The target is a STAS domain-containing protein from an unclassified Helicobacter, possibly just one domain of it. The site is a mostly helical surface where leucines and other nonpolar side chains lie among charged ones. The binder is a nanobody of 113 residues.

Target sequence: MAHIEISQTPKNEPFIRCVGKVKTDDEFLEFKEKIRPTIQALKNTNGDKTIFIFLIDSYPISLPMIGYLLKLKENDGLDLKLYTNSIKLFGFFQTLELNEKIEISIKNL

Starting nanobody sequence: QVQLQESGGGLVQAGGSLRLSCAASGNIDDFYYMGWYRQAPGKEREFVAAILSRDITVYADSVKGRFTISRDNAKNTVYLQMNSLKPEDTAVYYCASDVGTYWGQGTQVTVSS

Structure prediction before any mutation:
């Protein structure tokens, strides 16, 4: 089960660290529920809607989780920026061409 | 509450085609992810295909090139076009939304040799 930490950047942008795998349906439902208040608050903000999600050691990842990330960007209008420390996860995202829709970067801890 | 209804299954000869439908009702946010799974007798349920957004689709290797998933957003319906069917495609096909919490009843596909 992934460990989820929610913090803010110095500019008060939400920063979510997801440490570990979000592979099963139950794990994804827990992730979605844990960040839902942060997402709803950001959706209600006038102005900057930037949010960072750092996927730490999160390979493999479930397809519903990727769908949700796309929803946050495409439907909810959030400026979603993804980081991962996993070369395997980054490569998997590239096979889906996800990087053409969402800003994704490799970052070390 | 989300409800899913599969349709379009049936009996077809090898090499034939079928089109499955999955009509969904409920909150549109709950249907951003839509996927097809199948279960043959005595086997585990396996992934077939999914649509993740307007234009991102993923297929199991065993069906790539033969099956096509698509979505009609206005009808909140997902389709699975199955071409060049093989006997090993015989299974009950299920659609699922939002992490498999919402599953349909399934539709039987039988491919005879």
């Amino acid at each position: 089960m992934a460990h989820i930490e929610i913090s803010q950047t110095p500019k008060n942008e939400p920063f979510i660290r997801c440490v570990g795998k979000v592979k099963t349906d139950d794990e994804f439902l827990e992730f979605k529920e844990k960040i839902r208040p942060t997402i709803q608050a950001l959706k209600n903000t006038n102005g900057d809607k930037t949010i960072f999600i750092f996927l730490i050691d999160s390979y493999p990842i479930s397809l519903p989780m990727i769908g949700y990330l796309l929803k946050l960007k495409e439907n909810d209008g959030l400026d979603l920026k993804l980081y991962t420390n996993s070369i395997k996860l980054f490569g998997f995202f590239q096979t889906l061409e996800l990087n053409e829709k969402i800003e994704i970067s490799i970052k070390n801890l | 509450q989300v409800q899913l209804q599969e349709s379009g299954g049936g009996l077809v000869q090898a090499g034939g085609s079928l089109r499955l439908s999955c009509a969904a009702s409920g909150n549109i946010d709950d249907f951003y992810y839509m996927g097809w799974y199948r279960q043959a007798p005595g086997k585990e349920r396996e992934f077939v295909a999914a649509i993740l957004s307007r234009d991102i689709t993923v297929y199991a290797d065993s069906v790539k090139g033969r099956f096509t998933i698509s979505r009609d957003n206005a009808k909140n319906t997902v389709y699975l076009q199955m071409n060049s069917l093989k006997p090993e495609d015989t299974a009950v096909y299920y659609c699922a939304s939002d992490v498999g919490t919402y599953w349909g009843q399934g539709t039987q596909v039988t491919v005879s040799s």

Numbering is sequential along each chain, with no antibody scheme. All structures and effects here come from computation, not from experiment.

At the start, the binder's Tyr33 (CDR1), Phe47 (framework), Leu52 and Val58 (both CDR2) gather around target Leu63. Binder Asp29 and Tyr32 in CDR1 lie against target Lys71. Binder Asp55 in CDR2 forms a salt bridge with target Lys101, and Asp98 in CDR3 forms one with target Lys32. Each trial makes swaps in the working design, meaning the best binder so far, and is compared with it.

Trial 1. Carrying Ser53Gly in CDR2, the binder is greatly improved in predicted binding. The serine rests on target Leu70, whereas the glycine only grazes Gly67 and Leu70. Elsewhere, binder Tyr32 reaches target Phe28 and binder Ile56 reaches target Leu98. Removing the side chain probably lets the neighbours settle closer. Gly53 enters the working design.

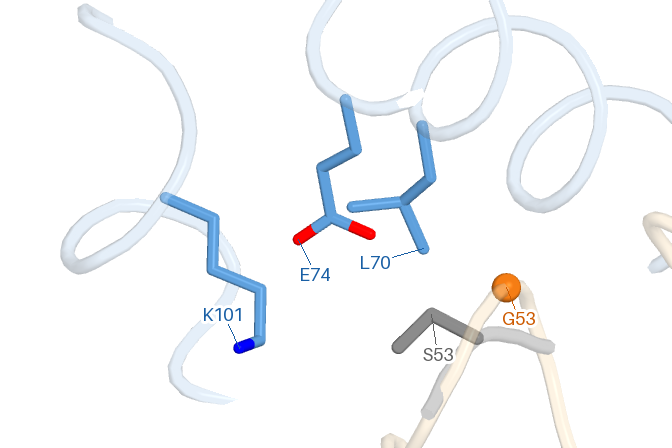
Ser53Gly is shown near target Leu70, Glu74 and Lys101, with the old side chain gray, the new residue orange and the target's residues blue. These views use one predicted model apiece and draw its polar contacts as dashes; the description keeps to bonds found in a majority of the models.

Trial 2. The variant with Tyr33Val and Ile56Trp shows a large predicted loss in affinity. Tyr33 covers target Leu63 and Pro64, and Ile56 fits against target Leu70, Leu98 and Lys101, but the variant cannot be placed reliably. Valine may be too short, tryptophan too bulky, or both.

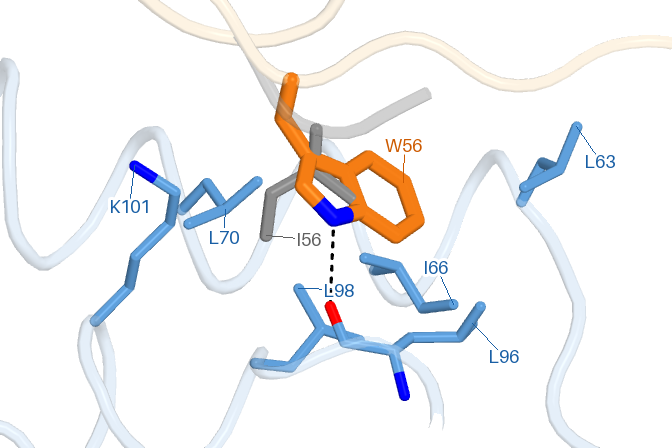
Ile56Trp is shown with target Leu63, Ile66, Leu70, Leu96, Leu98 and Lys101.

Trial 3. Gly53Asn with Arg54Val, against the working design: the predicted advantage goes to the working design. Asn53 adds a hydrogen bond to target Asn75. Val54 lies against target Leu70, Glu74 and Lys101, where the arginine only brushed Glu74 and Asn75. These added contacts do not explain the loss, though position 53 may be better off without a side chain.

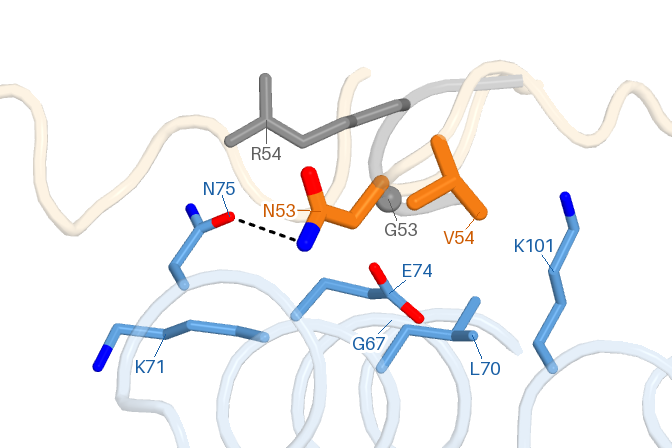
Gly53Asn and Arg54Val are shown with target Gly67, Leu70, Lys71, Glu74, Asn75 and Lys101.

Trial 4. Here is what Tyr32Gln does: it lowers predicted affinity. The tyrosine lies against target Phe28, Gly67, Tyr68 and Lys71 and hydrogen bonds to target Lys32. Glutamine keeps Gly67 and Lys71 and bonds to Asn75 instead, leaving both aromatic partners behind. A regained salt bridge from binder Asp98 to target Lys32 does not compensate, so the tyrosine's broad coverage seems valuable.

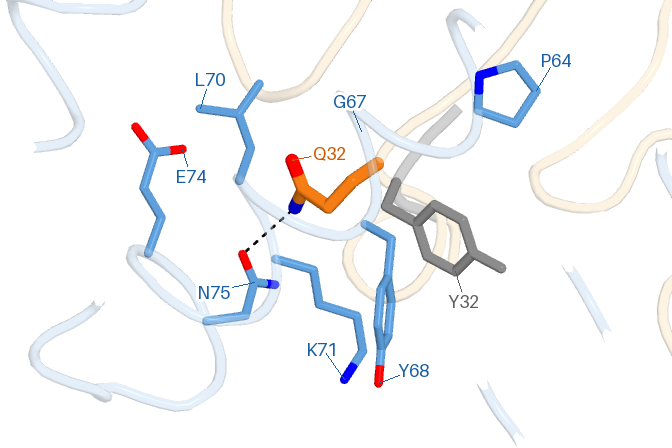
Tyr32Gln is shown with target Pro64, Gly67, Tyr68, Leu70, Lys71, Glu74 and Asn75.

Trial 5. Engineered into the working design, Tyr33Leu, Leu52Gln and Asp55Ser are predicted to loosen binding greatly. No dependable complex emerges. The swaps remove the ring over target Leu63 and Pro64, put a polar group where Leu52 meets target Leu63 and Ile66, and delete the charge paired with target Lys101. Any of these could be costly.

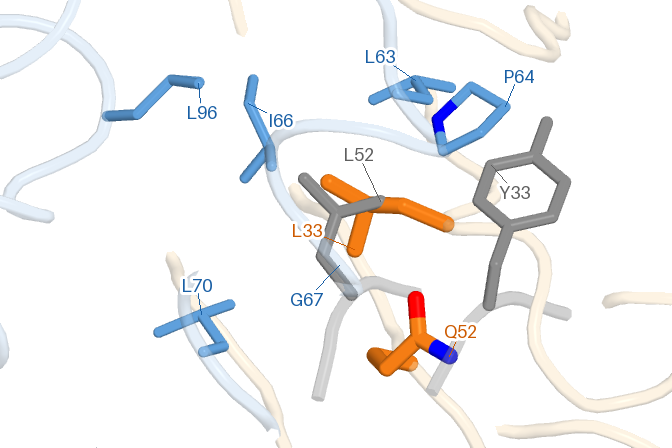
Leu52Gln and Tyr33Leu are shown with target Leu63, Pro64, Ile66, Gly67, Leu70 and Leu96.

Trial 6. Modelling Arg54Leu with Ile56Ala suggests much poorer binding. Leu54 sits against target Glu74 and gains a backbone hydrogen bond to it. Ala56, however, keeps only target Lys101 and loses Leu70 and Leu98. That uncovered hydrophobic surface is the likelier cause, although the swaps are not tested apart.

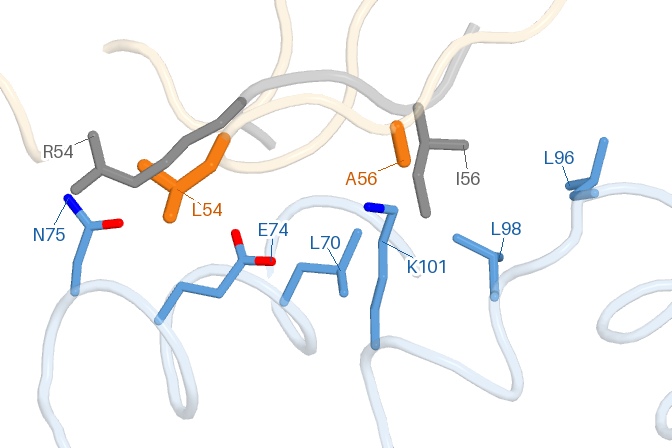
Ile56Ala and Arg54Leu are shown with target Leu70, Glu74, Asn75, Leu96, Leu98 and Lys101.

Trial 7. With Asp29Val in CDR1 and Asp98Asn in CDR3, the binder is improved in predicted binding. Val29 gives up a backbone hydrogen bond to target Asn75 and now only skims it. Asp98 has no stable partner in the working design, and Asn98 just grazes target Pro64. Binder Arg54 gains a backbone hydrogen bond to target Glu74. The contacts explain little, but shedding unpaired negative charge near the interface may help. Both swaps are carried forward.

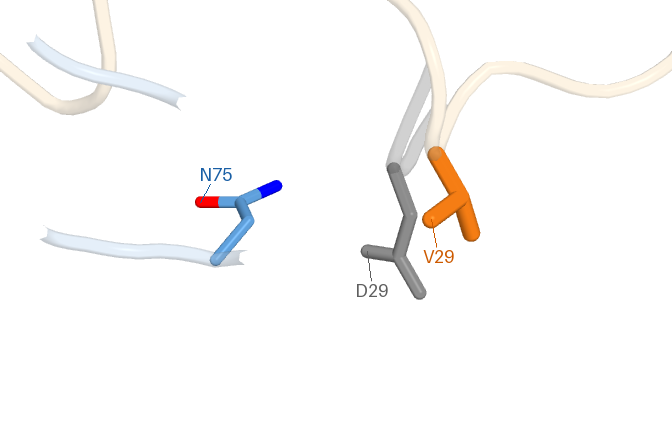
Asp29Val is shown beside target Asn75.

Trial 8. For the variant with Tyr32Phe, Arg54Phe and Val58Ile, the prediction is a large loss in affinity. Phe32 keeps the ring contacts but lacks the hydroxyl that bonds to target Lys32. Phe54 spreads onto target Leu70 and Lys101, and Ile58 adds target Leu96. Meanwhile binder Leu52 leaves target Leu63, and binder Asp55 and Ile56 both lose target Lys101. The new nonpolar bulk may be displacing better interactions.

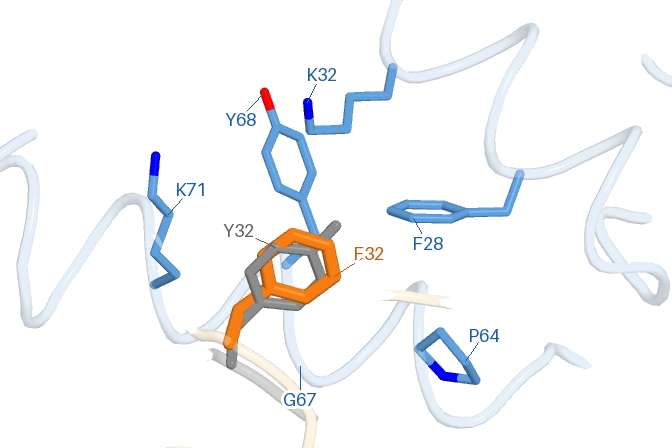
Tyr32Phe is shown with target Phe28, Lys32, Pro64, Gly67, Tyr68 and Lys71.

Trial 9. Ile56Leu against the working design is roughly a tie in predicted binding. Leucine meets the same target residues, Leu70, Leu98 and Lys101, and binder Val58 picks up target Leu96. This spot seems to accept either branching pattern at this size. Ile56 stays for now.

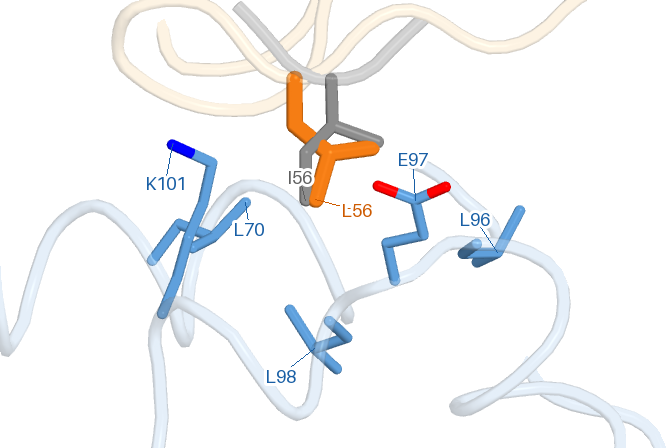
Ile56Leu is shown with target Leu70, Leu96, Glu97, Leu98 and Lys101.

Trial 10. Here is what Tyr32Trp, Tyr33Gly and Leu52Ile do together: they sharply lower predicted affinity. Ile52 keeps target Leu63 and Ile66, but Gly33 leaves Leu63 and Pro64 without their ring. Trp32 moves off target Phe28, Lys32 and Tyr68 toward Leu70, Glu74 and Asn75. The whole binder shifts, and its Phe47 loses target Leu63, suggesting that the native tyrosines help set its orientation.

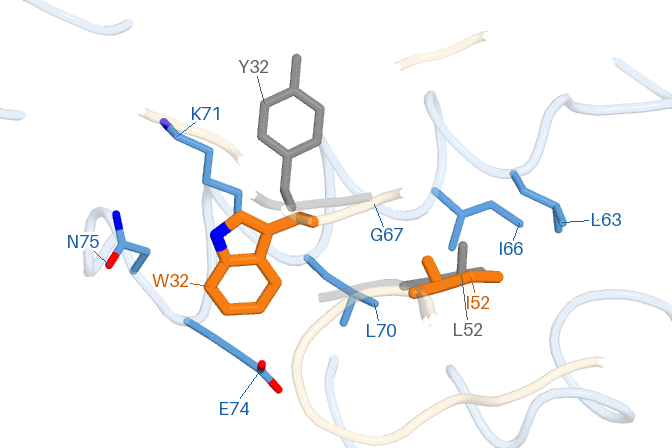
Tyr32Trp and Leu52Ile are shown with target Leu63, Ile66, Gly67, Leu70, Lys71, Glu74 and Asn75.

Trial 11. Introducing Tyr32Leu, Leu52Asn and Asp55Glu is expected to loosen binding severely. The modelled placement is too uncertain for new contacts to be read. Leucine lacks Tyr32's ring and hydroxyl, and asparagine is a poor chemical match for target Leu63 and Ile66. Glutamate keeps the charge that pairs with target Lys101, but lengthens a side chain already near the like-charged Glu74.

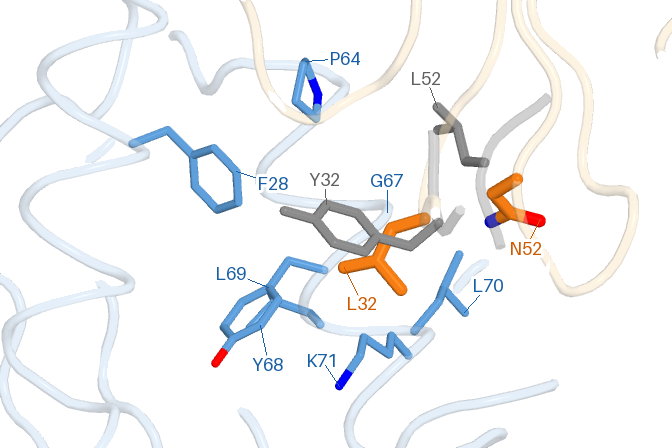
Tyr32Leu and Leu52Asn are laid onto the earlier design's pose, with target Phe28, Pro64, Gly67, Tyr68, Leu70 and Lys71.

Trial 12. Modelling Tyr33Asn with Leu52Arg points to far poorer binding. Both original residues cover target Leu63, and the variant finds no convincing binding position. Burying an amide and a charge against nonpolar surface would cost them their water with little in return.

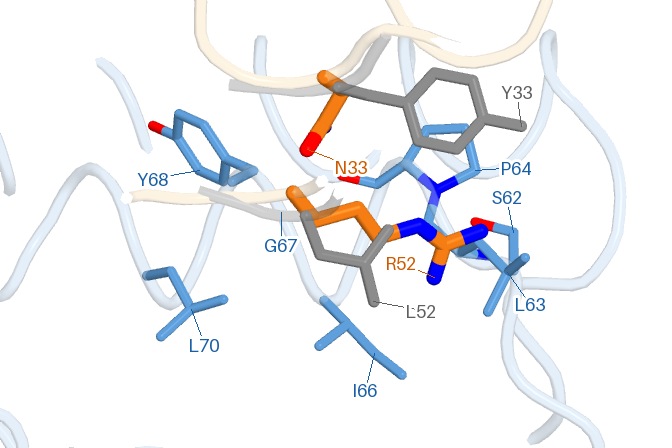
Leu52Arg and Tyr33Asn are laid onto the earlier design's pose, with target Leu63, Pro64, Ile66, Gly67 and Leu70.

Trial 13. Carrying Leu52Phe and Gly100Pro, the binder is badly impaired in predicted binding. Phe52 still meets target Leu63 and Ile66, while CDR3 position 100 trades a faint contact with target Asp25 for one with Leu29. Binder Tyr32 slides from target Phe28, Lys32 and Tyr68 toward Leu70, Glu74 and Asn75. Either the larger ring or the rigid proline could be pushing it away.

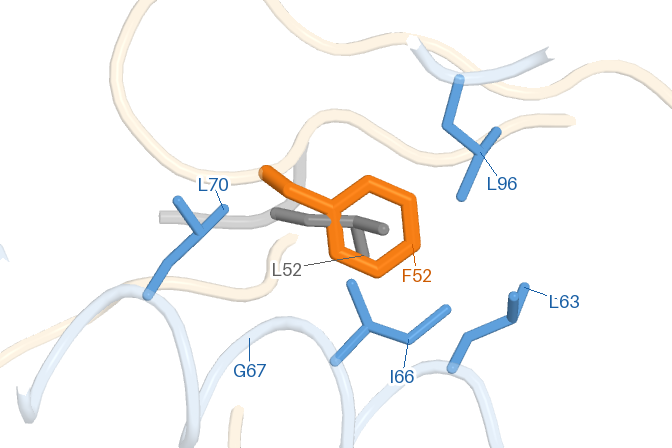
Leu52Phe is shown with target Leu63, Ile66, Gly67, Leu70 and Leu96.

Trial 14. The Tyr33Ser and Leu52Val variant shows a large computed loss in affinity. It has no well-defined position on the target. Both replacements are smaller, so they probably cover target Leu63, Pro64 and Ile66 poorly, even though valine remains hydrophobic.

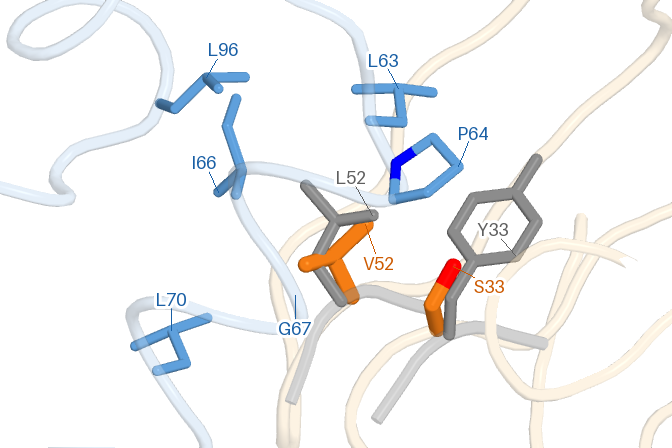
Leu52Val and Tyr33Ser are shown with target Leu63, Pro64, Ile66, Gly67, Leu70 and Leu96.

Trial 15. Arg54Lys versus the working design comes out about even in predicted binding. Lysine keeps the positive charge and still lies against target Glu74, though the backbone hydrogen bond disappears. Neither that bond nor arginine's guanidinium group appears essential. Arg54 is retained.

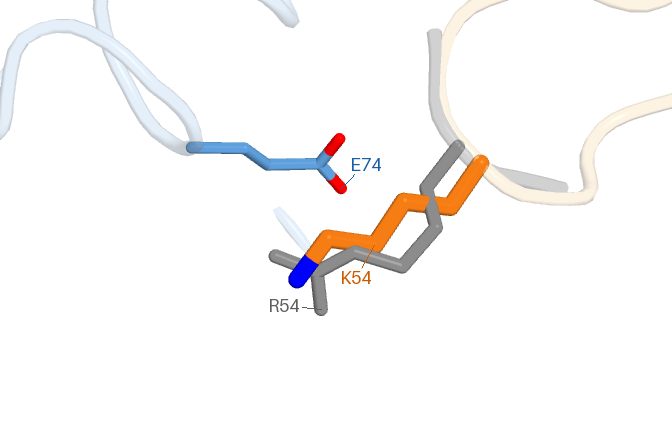
Arg54Lys is shown beside target Glu74.

Trial 16. Here is the effect of Tyr33Thr, Arg54Asn and Val99Leu: predicted affinity falls steeply. No trustworthy complex is obtained. Threonine lacks the ring that covers target Leu63 and Pro64, and asparagine removes the positive charge beside Glu74. Leucine enlarges a CDR3 valine already nestled among target Asp25, Phe28, Leu29 and Pro64. Their separate costs are unknown.

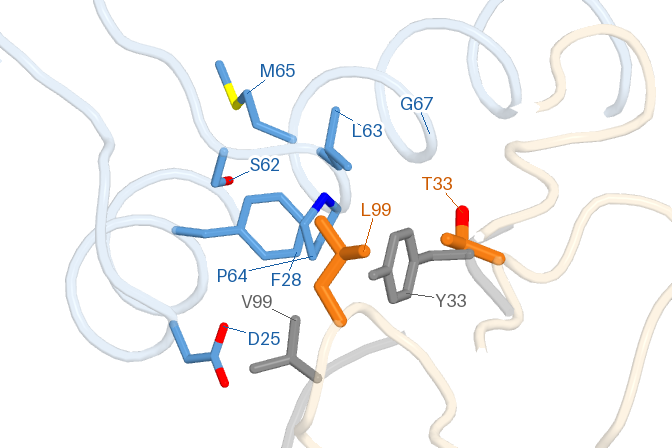
Val99Leu and Tyr33Thr are laid onto the earlier design's pose, with target Asp25, Phe28, Leu63, Pro64 and Gly67.

Trial 17. Built into the working design, Tyr32Trp, Tyr33Phe and Leu52Tyr greatly loosen predicted binding. Phe33 preserves the contacts with target Leu63 and Pro64, and Tyr52 adds a hydrogen bond to the Leu63 backbone. Yet Trp32 again abandons target Phe28, Lys32 and Tyr68, the binder shifts, and its Asp55 loses the salt bridge to target Lys101. The larger rings at 32 and 52 may not fit the original arrangement.

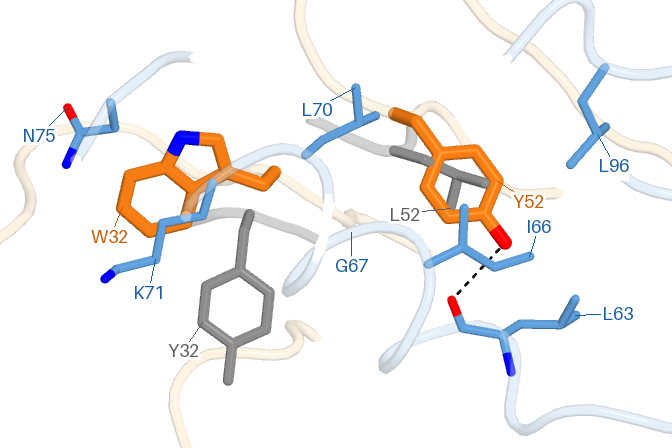
Tyr32Trp and Leu52Tyr are shown with target Leu63, Ile66, Gly67, Leu70, Lys71, Asn75 and Leu96.

Trial 18. Modelling Phe31Leu, Ile56Leu and Gly100Leu suggests better binding. CDR1 position 31 has no lasting target contact before or after, and Leu56 keeps the contacts of a swap that was neutral alone. Leu100 rests on target Pro64 and makes a backbone hydrogen bond to Asp25, which glycine scarcely reached. Binder Asp30 also gains a salt bridge to target Lys71, although it approaches the like-charged Asp76. Leu100 is a plausible contributor but is not tested alone. All three swaps are carried forward.

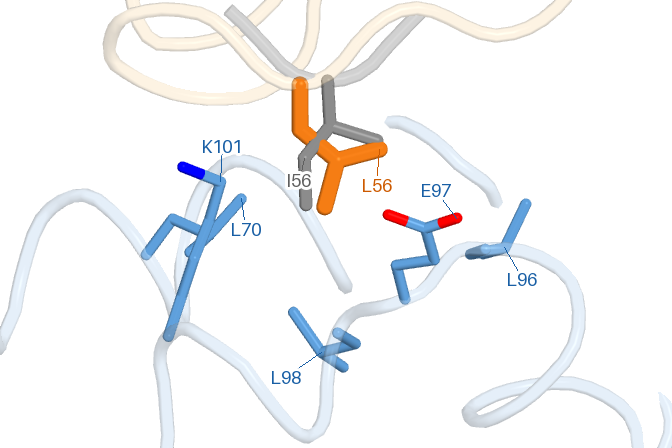
Ile56Leu is shown among target Leu70, Leu96, Glu97, Leu98 and Lys101.

Trial 19. Carrying Tyr33Leu, Leu52Ala and Arg54His, the binder is heavily impaired in predicted binding. Its location on the target becomes uncertain. The first two swaps thin the cover over target Leu63, Pro64 and Ile66, and histidine offers less dependable positive charge beside Glu74. Lost hydrophobic packing is a likely, though unproven, explanation.

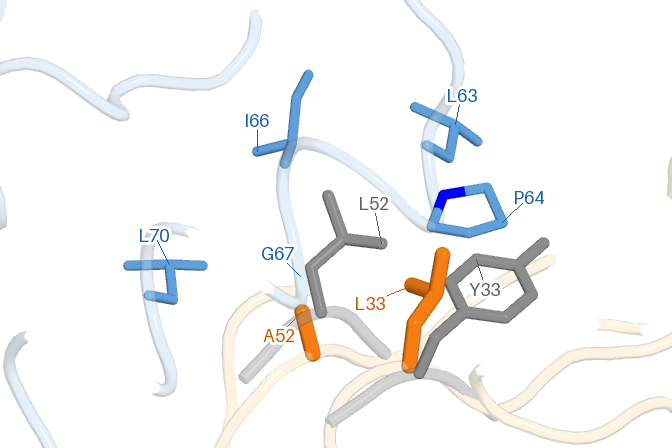
Tyr33Leu and Leu52Ala are laid onto the earlier design's pose, with target Leu63, Pro64, Ile66, Gly67 and Leu70.

The best design overall is the one from trial 18, which carries Asp29Val, Phe31Leu, Ser53Gly, Ile56Leu, Asp98Asn and Gly100Leu. It is predicted to bind far better than the starting nanobody, through a confidently modelled interface.

Final nanobody sequence: QVQLQESGGGLVQAGGSLRLSCAASGNIVDLYYMGWYRQAPGKEREFVAAILGRDLTVYADSVKGRFTISRDNAKNTVYLQMNSLKPEDTAVYYCASNVLTYWGQGTQVTVSS

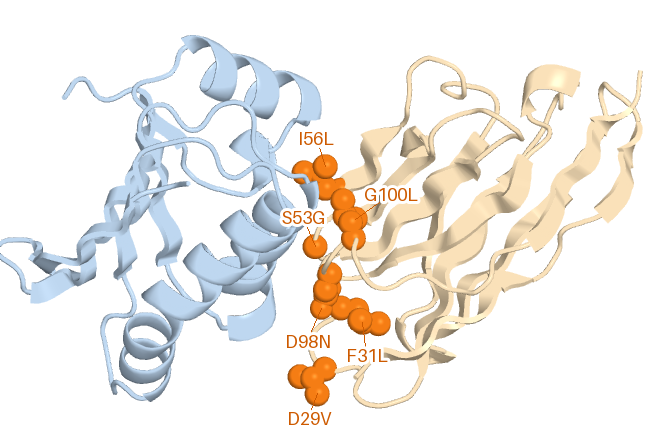
The whole final complex is shown with the target pale blue, the binder pale orange and the side chains that differ from the start as orange spheres.

What does this target want? The predictions favor a close nonpolar fit over its Leu63, Pro64 and Ile66, supplied by binder Tyr33 and Leu52 with help from Phe47. Every variant that changes 33 or 52 fares far worse, though neither is ever changed alone. They also favor tyrosine at binder position 32, where the ring meets target Phe28 and Tyr68 and the hydroxyl reaches Lys32.

In CDR2, the predictions favor glycine at 53 and a medium aliphatic side chain, leucine or isoleucine, at 56 against target Leu70 and Leu98. Arginine or lysine serves at 54 beside target Glu74. The best design also pairs its Asp55 with target Lys101 and its Asp30 with target Lys71, has uncharged residues at 29 and 98, and sets Val99, Leu100 and Thr101 along the target surface around Asp25.

The predictions argue against small or polar replacements over target Leu63, larger rings at binder positions 32 and 52, and much smaller or larger side chains at 56. They also argue against adding a hydrogen bond or a hydrophobic contact when the price is moving these anchors off their partners.